Interviewer: The site on DrrA, the daunorubicin/doxorubicin resistance ATP-binding protein from Eubacteriales, mixes aromatic and aliphatic side chains with positively charged ones. How does a minibinder cover the greasy parts while accommodating the charges?

The target is: MSEIAIHTQKLGKSYDGAVYALHDLSLEIPTGAVFGFLGPNGAGKTTTIKLLSGLLKPTEGSCTVLGIQPEKKPSELHRVCGIVTETARMYGRLTGMENMMFFGQAQGLERRESRQRAEILLKSLDLWDSRDKKLADDSTGMVQRLSLARAMIAKPKLLLLDEPTNGLDRESVLHVNSMILDLARREGVTVFLCTHQLRDAQELCDSFGIVSRGKMLACGDLESLSREVGLSLQVRFRLREGKIPDELQRLDDESWGRDIADEEEMPKLISGLVSSGNEIFEAKLVRPSLEDIYSRFVELRGNGK

The starting binder, 67 residues long, is: GLSEQIKSVLEMVREYDRTGLIPKNEVLRRLEETMDATYKYFEQGKLTDANLRDYPKLEFYLFRISQ

Here is the predicted structure of the unmutated complex.
């Protein structure tokens, strides 16, 4: 039986009663899924995180998170939900290890379990060797990774992540993303990820919501979003020309291609190209990127006038 | 003590929410001072379990109000 971790119904928030920072958001996120909520700054990402975590009361609509209405029982929700904001707010006078121990025990873990969890998380995020430095002496990237570690210490059922890798170097991004995947796949943790880093989201997330100017323009997995905007699977060949079939289009000096509906078309195209005297140096199947899809949705539906 | 300080700032947050008459920056200042005091009690080995369990509320309200 598939269980829904996040359910919103026409969820909306206006800070001034006139302009909506988020409007008409309806979505369902299955337990254990990694969901990407994608958009530029100001698109409604942070407002959505705050609504889902109970930091804001909805102006319209409703949401249920892990069976809890966040605005009514925020303490109950926060016991099972880890939240990472774009700007880490951590006490700089404590060391990384002290912050983990303090927060783990504040969330109800026994001291021994807090220590065990802290060690695992600090090692996974490459913070173990620096665990005894005061946070005030750590780089911004180290503090952000520690914020993520802290959000995970009490074994949350849900992670609400607002730009969790912003400002991190590439190695740190890989560590964070790998940890997020492990939590979702091996421990069944649900992840709601707000980001504008589309390449990383594509690698990490099961499905996506594309948001612009407070409205979700589209929601689905990569394939369904591709189909919705008319972006197709494509084949591309680099070849020395023989007789080129009419359906192939020149892409550049040496490359030819076309859209295809199904990858099963590719073997037939290859055989036909060879039979027609073409010498194939490269043949590849190209899927639309999330960036391509995102740009198309914003172009087609992003007029928020 | 710390327990009284925590009760005082949580009451201030409730009054801020109810009336809007307390300046936002004053509420934030008091939350930050109380969180600092909680950390100092922790460093001194004086922090009670009750005070420790209150810390997530303080952080939650600081984040909510600072937006």
């Amino acid at each position: 039986m598939s269980e829904i971790a996040i359910h919103t119904q026409k969820l909306g928030k206006s800070y001034d009663g006139a302009v909506y920072a988020l409007h008409d958001l309806s979505l369902e996120i299955p337990t254990g899924a990694v969901f990407g909520f994608l958009g530029p700054n100001g698109a409604g990402k942070t407002t959505t995180i705050k609504l889902l975590s109970g930091l804001l009361k909805p102006t319209e609509g409703s949401c249920t998170v892990l069976g809890i209405q966040p605005e009514k029982k925020p303490s109950e929700l926060h016991r099972v939900c880890g939240i990472v904001t774009e700007t880490a707010r951590m006490y700089g006078r404590l060391t990384g290890m002290e912050n983990m121990m303090f927060f783990g025990q504040a969330q109800g873990l026994e001291r021994r379990e807090s220590r065990q969890r802290a060690e695992i998380l600090l090692k996974s995020l490459d913070l173990w060797d620096s665990r005894d430095k005061k946070l005030a002496d750590d780089s911004t990237g180290m503090v952000q990774r520690l914020s993520l570690a802290r959000a995970m210490i009490a074994k949350p059922k849900l992670l609400l992540l607002d730009e969790p890798t912003n400002g991190l170097d590439r190695e740190s991004v890989l560590h964070v993303n790998s940890m997020i995947l492990d939590l979702a796949r091996r421990e069944g943790v649900t992840v709601f990820l707000c980001t504008h880093q589309l390449r990383d989201a594509q690698e990490l997330c099961d499905s996506f919501g594309i948001v612009s100017r407070g409205k979700m323009l589209a929601c689905g997995d990569l394939e369904s979003l591709s189909r919705e905007v008319g972006l197709s699977l494509q084949v591309r060949f680099r070849l020395r020309e023989g007789k080129i079939p009419d359906e192939l289009q020149r892409l550049d000096d040496e490359s030819w291609g076309r859209d295809i509906a199904d990858e099963e078309e590719m073997p037939k195209l290859i055989s036909g190209l060879v039979s027609s005297g073409n010498e194939i140096f490269e043949a590849k199947l190209v899927r639309p990127s999330l960036e391509d899809i995102y740009s198309r949705f914003v172009e087609l539906r992003g007029n928020g006038k | 003590g710390l327990s009284e300080q925590i009760k005082s700032v949580l009451e201030m947050v409730r009054e801020y929410d109810r009336t809007g008459l307390i300046p936002k920056n004053e509420v934030l200042r008091r939350l930050e001072e109380t969180m600092d005091a909680t950390y100092k009690y922790f460093e001194q080995g004086k922090l009670t379990d009750a005070n420790l369990r209150d810390y997530p509320k303080l952080e939650f309200y600081l984040f909510r109000i600072s937006q």

Designer: We can compare variants step by step, each against the baseline, the best design so far. All structures and binding outcomes here are predicted rather than measured.

Interviewer: What does F42A/R53L/Y55V do?

Designer: It scores far below the start, and no reliable bound arrangement emerges. Binder Phe42 and Tyr55 originally lie against target Phe102, while binder Arg53 only grazes target Ala106. Losing both rings is a plausible cause, though the substitutions cannot be separated.

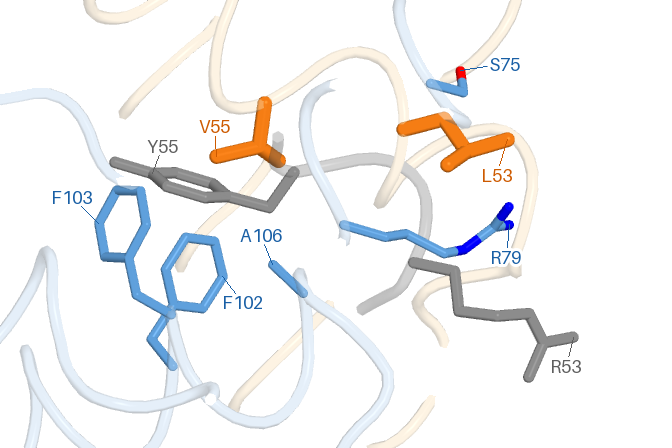
Binder Y55V and R53L near target Phe102, Phe103 and Ala106, with old side chains gray, new ones orange and target residues blue. Each close-up shows one of several predicted models, with close polar atoms joined by dashes; the discussion ignores those that don't recur across predictions.

Interviewer: And D36Y/L52F?

Designer: That is expected to hurt. Binder Tyr36 keeps the contact with target Tyr91 and adds Arg93. Binder Phe52, like the leucine, meets target Phe102, Gln105 and Ala106. However, binder Leu47 loses target Phe102 and binder Pro56 loses target Ala106, suggesting that added bulk displaces neighbours.

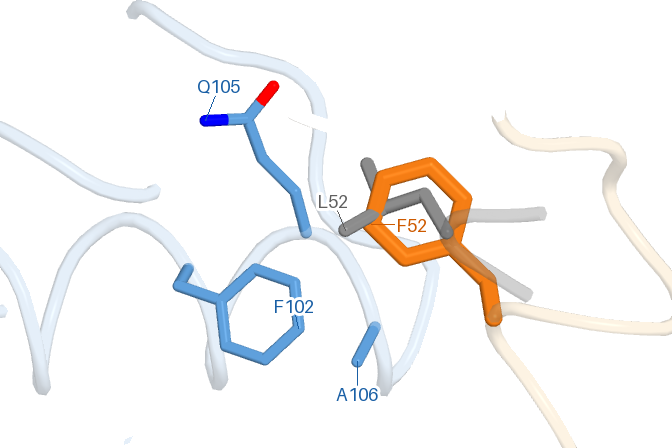
Binder L52F beside target Phe102, Gln105 and Ala106.

Interviewer: What about P56F?

Designer: It scores below the baseline. The proline rests on target Ala106, whereas the ring reaches Phe103. Binder Asp36 gains polar contacts, but Thr38, Phe60 and Arg64 lose packing against target Phe102, His78 and Leu55, respectively. The ring may shift how the binder sits.

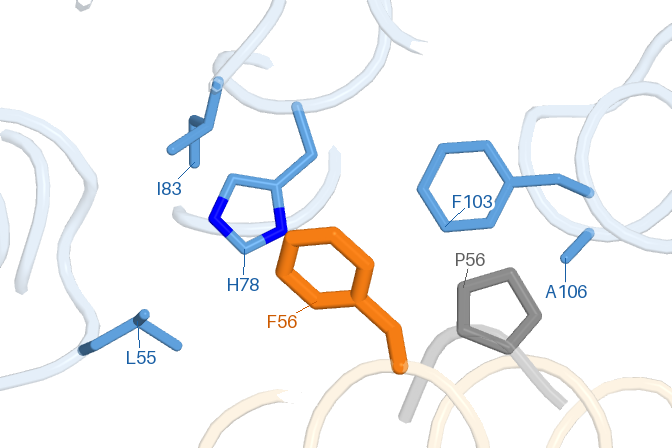
Binder P56F with target Phe103 and Ala106.

Interviewer: How does L52K fare?

Designer: It is expected to reduce affinity. Lysine keeps target Ala106 but gives up Phe102 and Gln105. A charge probably suits this largely nonpolar patch poorly, even though binder Asp36 gains bonds to target Tyr91 and Arg93.

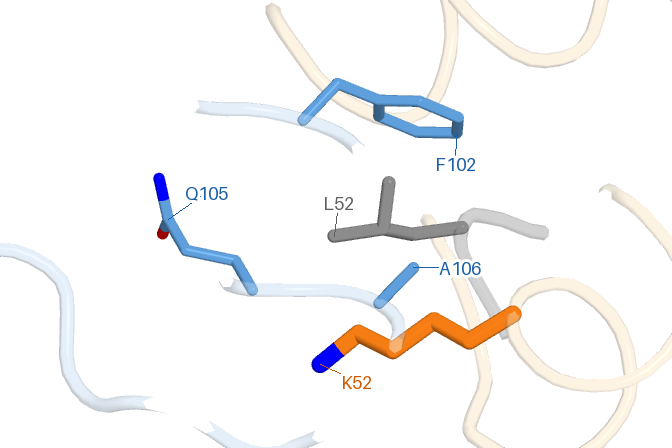
Binder L52K beside target Phe102, Gln105 and Ala106.

Interviewer: What happens with K40E/L62I?

Designer: It scores level with the baseline and is not kept. Binder Lys40 sits near the like charge of target Arg93, and glutamate turns that into a salt bridge. Binder position 62 only brushes target Arg89 either way. Other contacts come and go, and the better charge pairing brings no evident net gain.

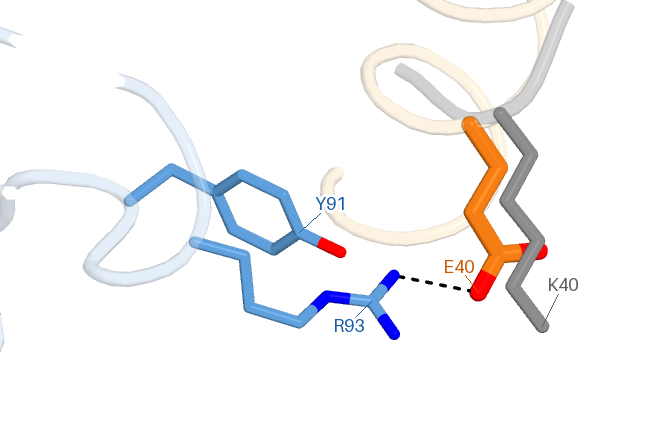
Binder K40E near target Tyr91 and Arg93.

Interviewer: And K40N/Y55R/F63R?

Designer: This step is expected to hurt, and the binder cannot be placed with confidence. It removes the like charge near target Arg93, but also swaps the rings touching target Phe102 and Thr85 for arginines. Lost nonpolar packing may be responsible.

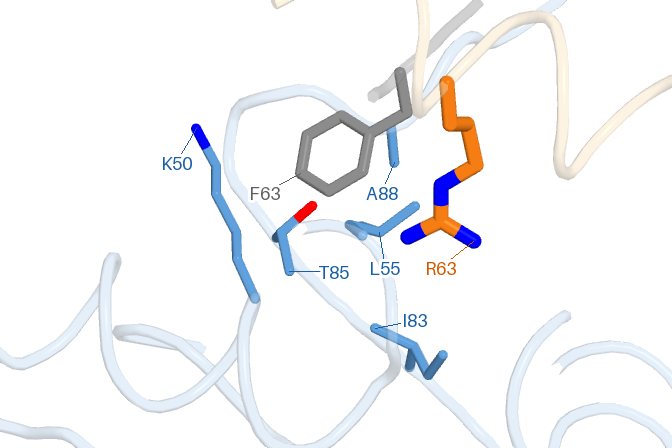
Binder F63R among target Lys50, Leu55 and Thr85.

Interviewer: What does E59W change?

Designer: Predicted binding is about the same, so the start remains the baseline. Binder Glu59 forms a salt bridge with target Arg150, while tryptophan instead lies against target Ile83 and Thr85. One kind of interaction seems to offset the other.

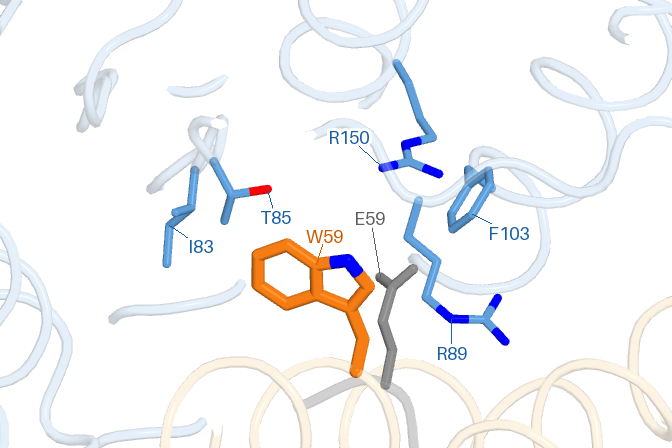
Binder E59W with target Ile83, Thr85 and Arg150.

Interviewer: How about F60R?

Designer: It scores far above the start and becomes the baseline. Arginine preserves the packing against target Leu55 and His78 and adds a hydrogen bond to that histidine. In the binder's second helix, Glu32, Met35 and Asp36 also engage target Arg89. The gain may reflect both the new bond and that wider adjustment.

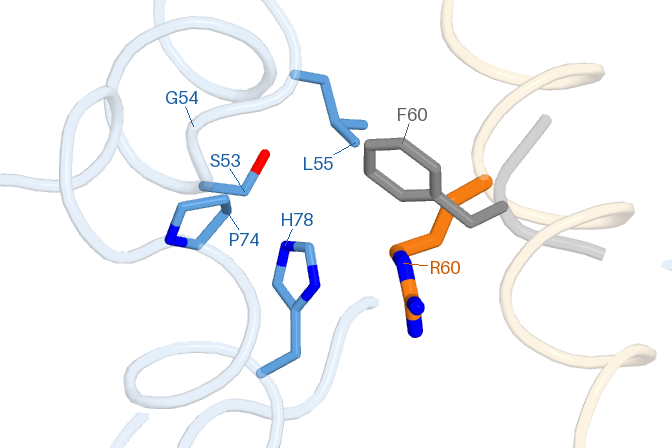
Binder F60R beside target Leu55, Pro74 and His78.

Interviewer: From there, what does Y39V/L52A do?

Designer: It is expected to enhance affinity, and both substitutions carry forward. Binder Val39 touches target Tyr91, Leu94 and Phe102, as tyrosine does, while binder Ala52 retains only target Gln105. Binder Phe42 now reaches target Glu98 and Met101. Smaller side chains may let the helices settle closer, but neither can take the credit alone.

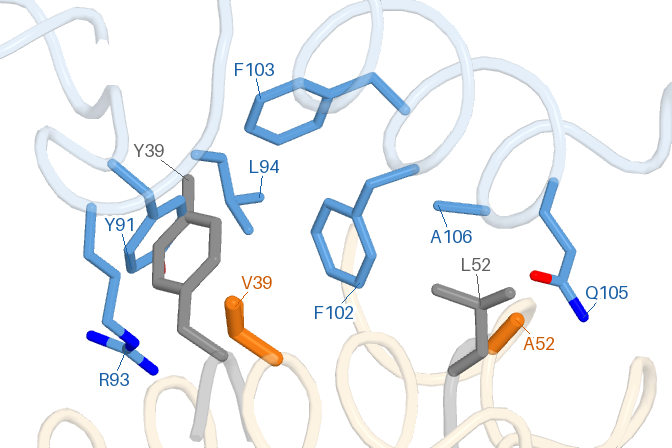
Binder Y39V/L52A with target Tyr91, Leu94, Phe102 and Gln105.

Interviewer: What about Y55L?

Designer: It scores below the baseline. Leucine still meets target Phe102 and Phe103 and adds Ala106, but loses the tyrosine's packing and hydrogen bond with target Tyr91. This single substitution suggests that hydrophobicity alone cannot replace the ring's reach and hydroxyl.

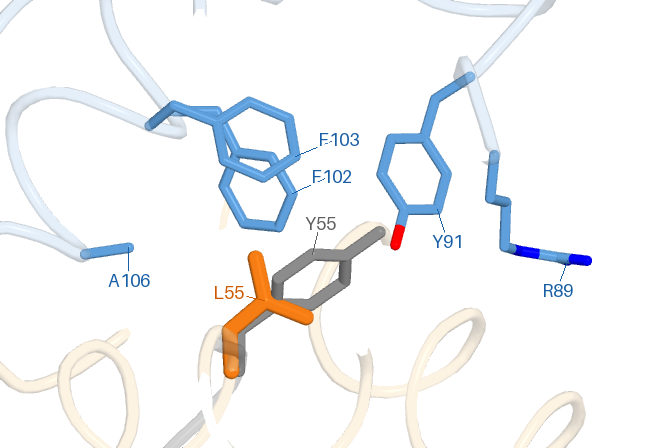
Binder Y55L among target Tyr91, Phe102, Phe103 and Ala106.

Interviewer: And N51D/R60F/F63Q?

Designer: That is expected to help and becomes the baseline. Binder position 51 has no persistent contact before or after. The restored Phe60 gives up the hydrogen bond but covers target Gly54, Leu55, Pro74 and His78. Binder Gln63 keeps only target Leu55 from the phenylalanine's broad footprint, while binder Gln67 gains hydrogen bonds to target Lys50 and the Leu55 backbone. Since arginine alone scores far above phenylalanine earlier, the accompanying substitutions probably either outweigh its loss or change what suits position 60.

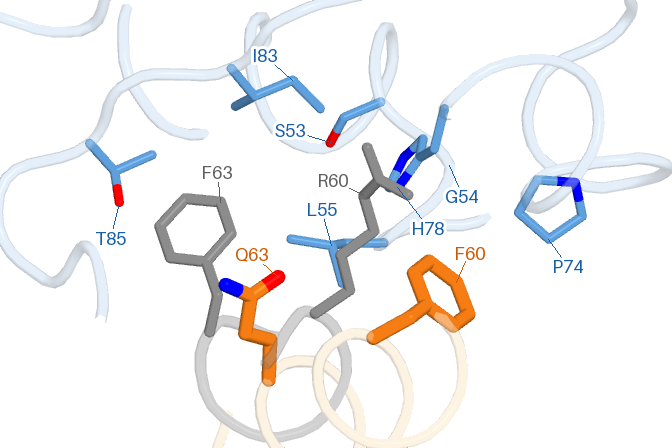
Binder R60F/F63Q with target Gly54, Leu55, Pro74, His78 and Thr85.

Interviewer: How does V39Y/F42M compare?

Designer: It scores far below the baseline. Binder Tyr39 has the same partners as valine, but Met42 holds only target Leu94 and Phe102, losing Glu98 and Met101. Packing against target Arg89, Arg93 and Gln105 also slips elsewhere. This fits a small residue at 39 working with a ring at 42, without isolating either.

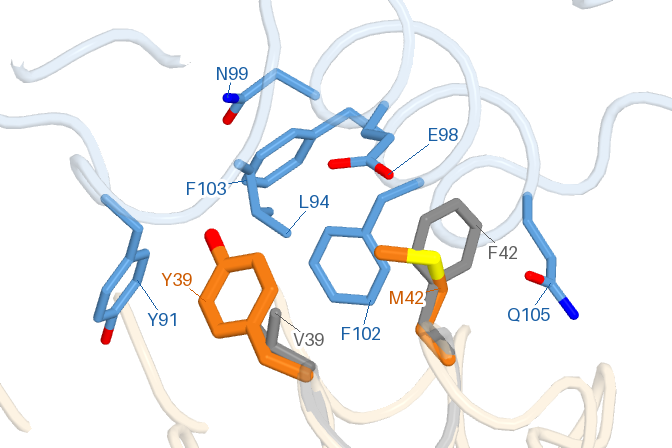
Binder V39Y/F42M near target Tyr91, Leu94, Glu98 and Phe102.

Interviewer: What comes of D49A/P56L?

Designer: Little change is expected, and the baseline stays. Binder Ala49 loses the aspartate's hydrogen bond to target Gln105, while binder Leu56 keeps target Ala106 and adds Gln107. The effects may cancel, or both may be small.

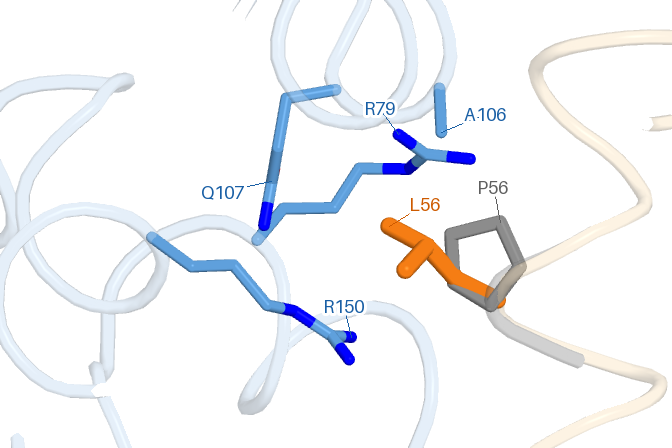
Binder P56L beside target Ala106 and Gln107.

Interviewer: And E32R/L47A/F60Y?

Designer: It scores about even and is not carried forward. Binder position 32 hardly reaches target Arg89 either way. Binder Ala47 keeps its backbone hydrogen bond to target Gln105 but sheds the leucine's packing there and on Phe102. Binder Tyr60 preserves the ring contacts and bonds to the backbone of target Gly54, perhaps compensating.

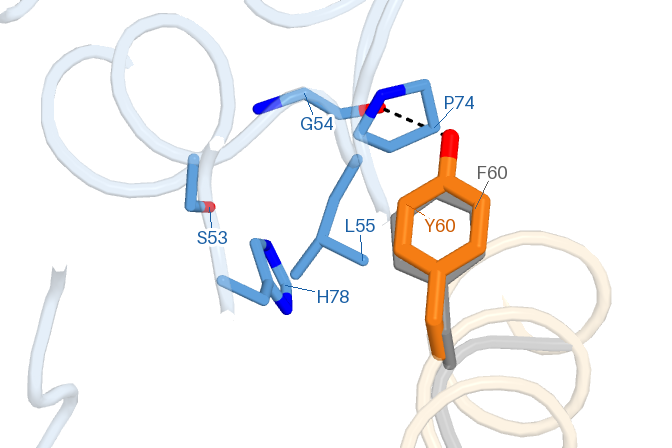
Binder F60Y with target Gly54, Leu55, Pro74 and His78.

Interviewer: What does V39H/Y55S do?

Designer: It is expected to reduce affinity sharply. Binder His39 loses target Leu94. Binder Ser55 keeps only target Phe102, giving up Tyr91, Phe103 and Ala106. Both substitutions put more polar side chains against a hydrophobic surface, which probably leaves it poorly covered.

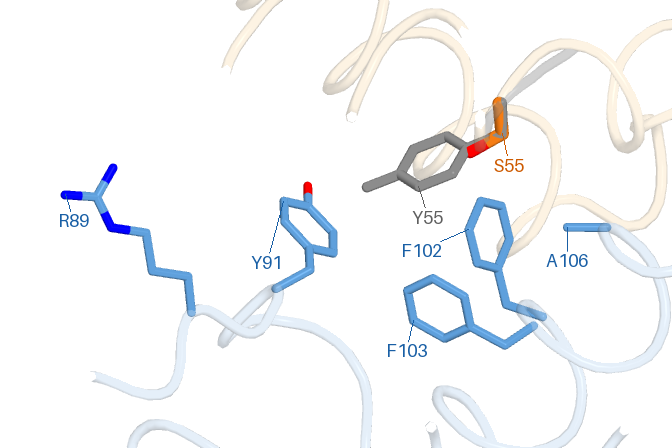
Binder Y55S among target Tyr91, Phe102, Phe103 and Ala106.

Interviewer: How about M35Y/F60W?

Designer: It scores far below the baseline. Binder Tyr35 keeps target Arg89 and adds Tyr91, and binder Trp60 retains its packing and bonds to the backbone of target Gly54. Those local gains do not explain the drop. Binder Phe42, Arg53 and Gln63 lose contacts, so the larger rings may disturb the fit elsewhere.

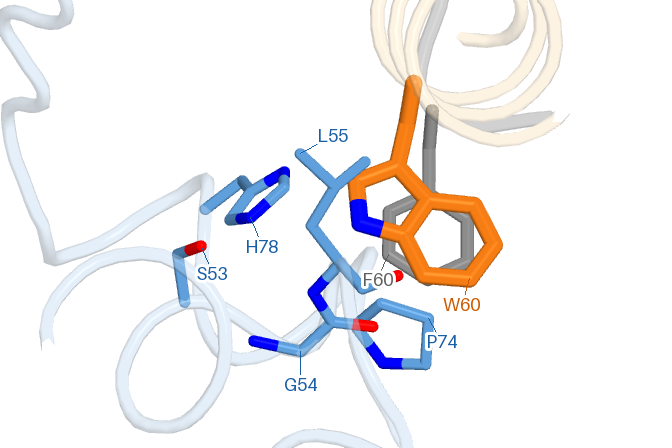
Binder F60W with target Gly54, Leu55, Pro74 and His78.

Interviewer: Which design ranks highest overall?

Designer: The one carrying Y39V/N51D/L52A/F63Q, with position 60 back at phenylalanine. It scores far above the start, and its interface is predicted with confidence.

Its sequence is: GLSEQIKSVLEMVREYDRTGLIPKNEVLRRLEETMDATVKYFEQGKLTDADARDYPKLEFYLQRISQ

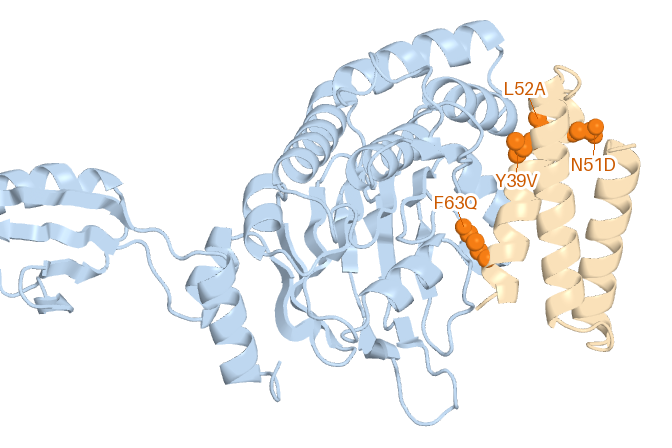
The final complex, with the target pale blue, the binder pale orange and the side chains of Y39V/N51D/L52A/F63Q as orange spheres.

Interviewer: So what does this target want from a binder?

Designer: The predictions favor close coverage of target Tyr91, Leu94 and Phe102. On the binder, that means phenylalanine at 42, tyrosine at 55 for both packing and hydrogen bonding, and the compact pair Val39 and Ala52. Binder position 60 covers target Leu55 and His78, with arginine favored in the starting context and phenylalanine serving alongside Asp51 and Gln63.

Around that core, binder Asp36 and Glu43 pair with target Arg93, binder Glu59 with target Arg150, and binder Gln67 with target Lys50, although the Glu59 bridge appears replaceable. The predictions argue against stripping the rings from binder positions 42 and 55, or placing lysine at 52 or phenylalanine at 56. They also disfavor enlarging 35 and 60 together, where new local contacts come with losses across the interface.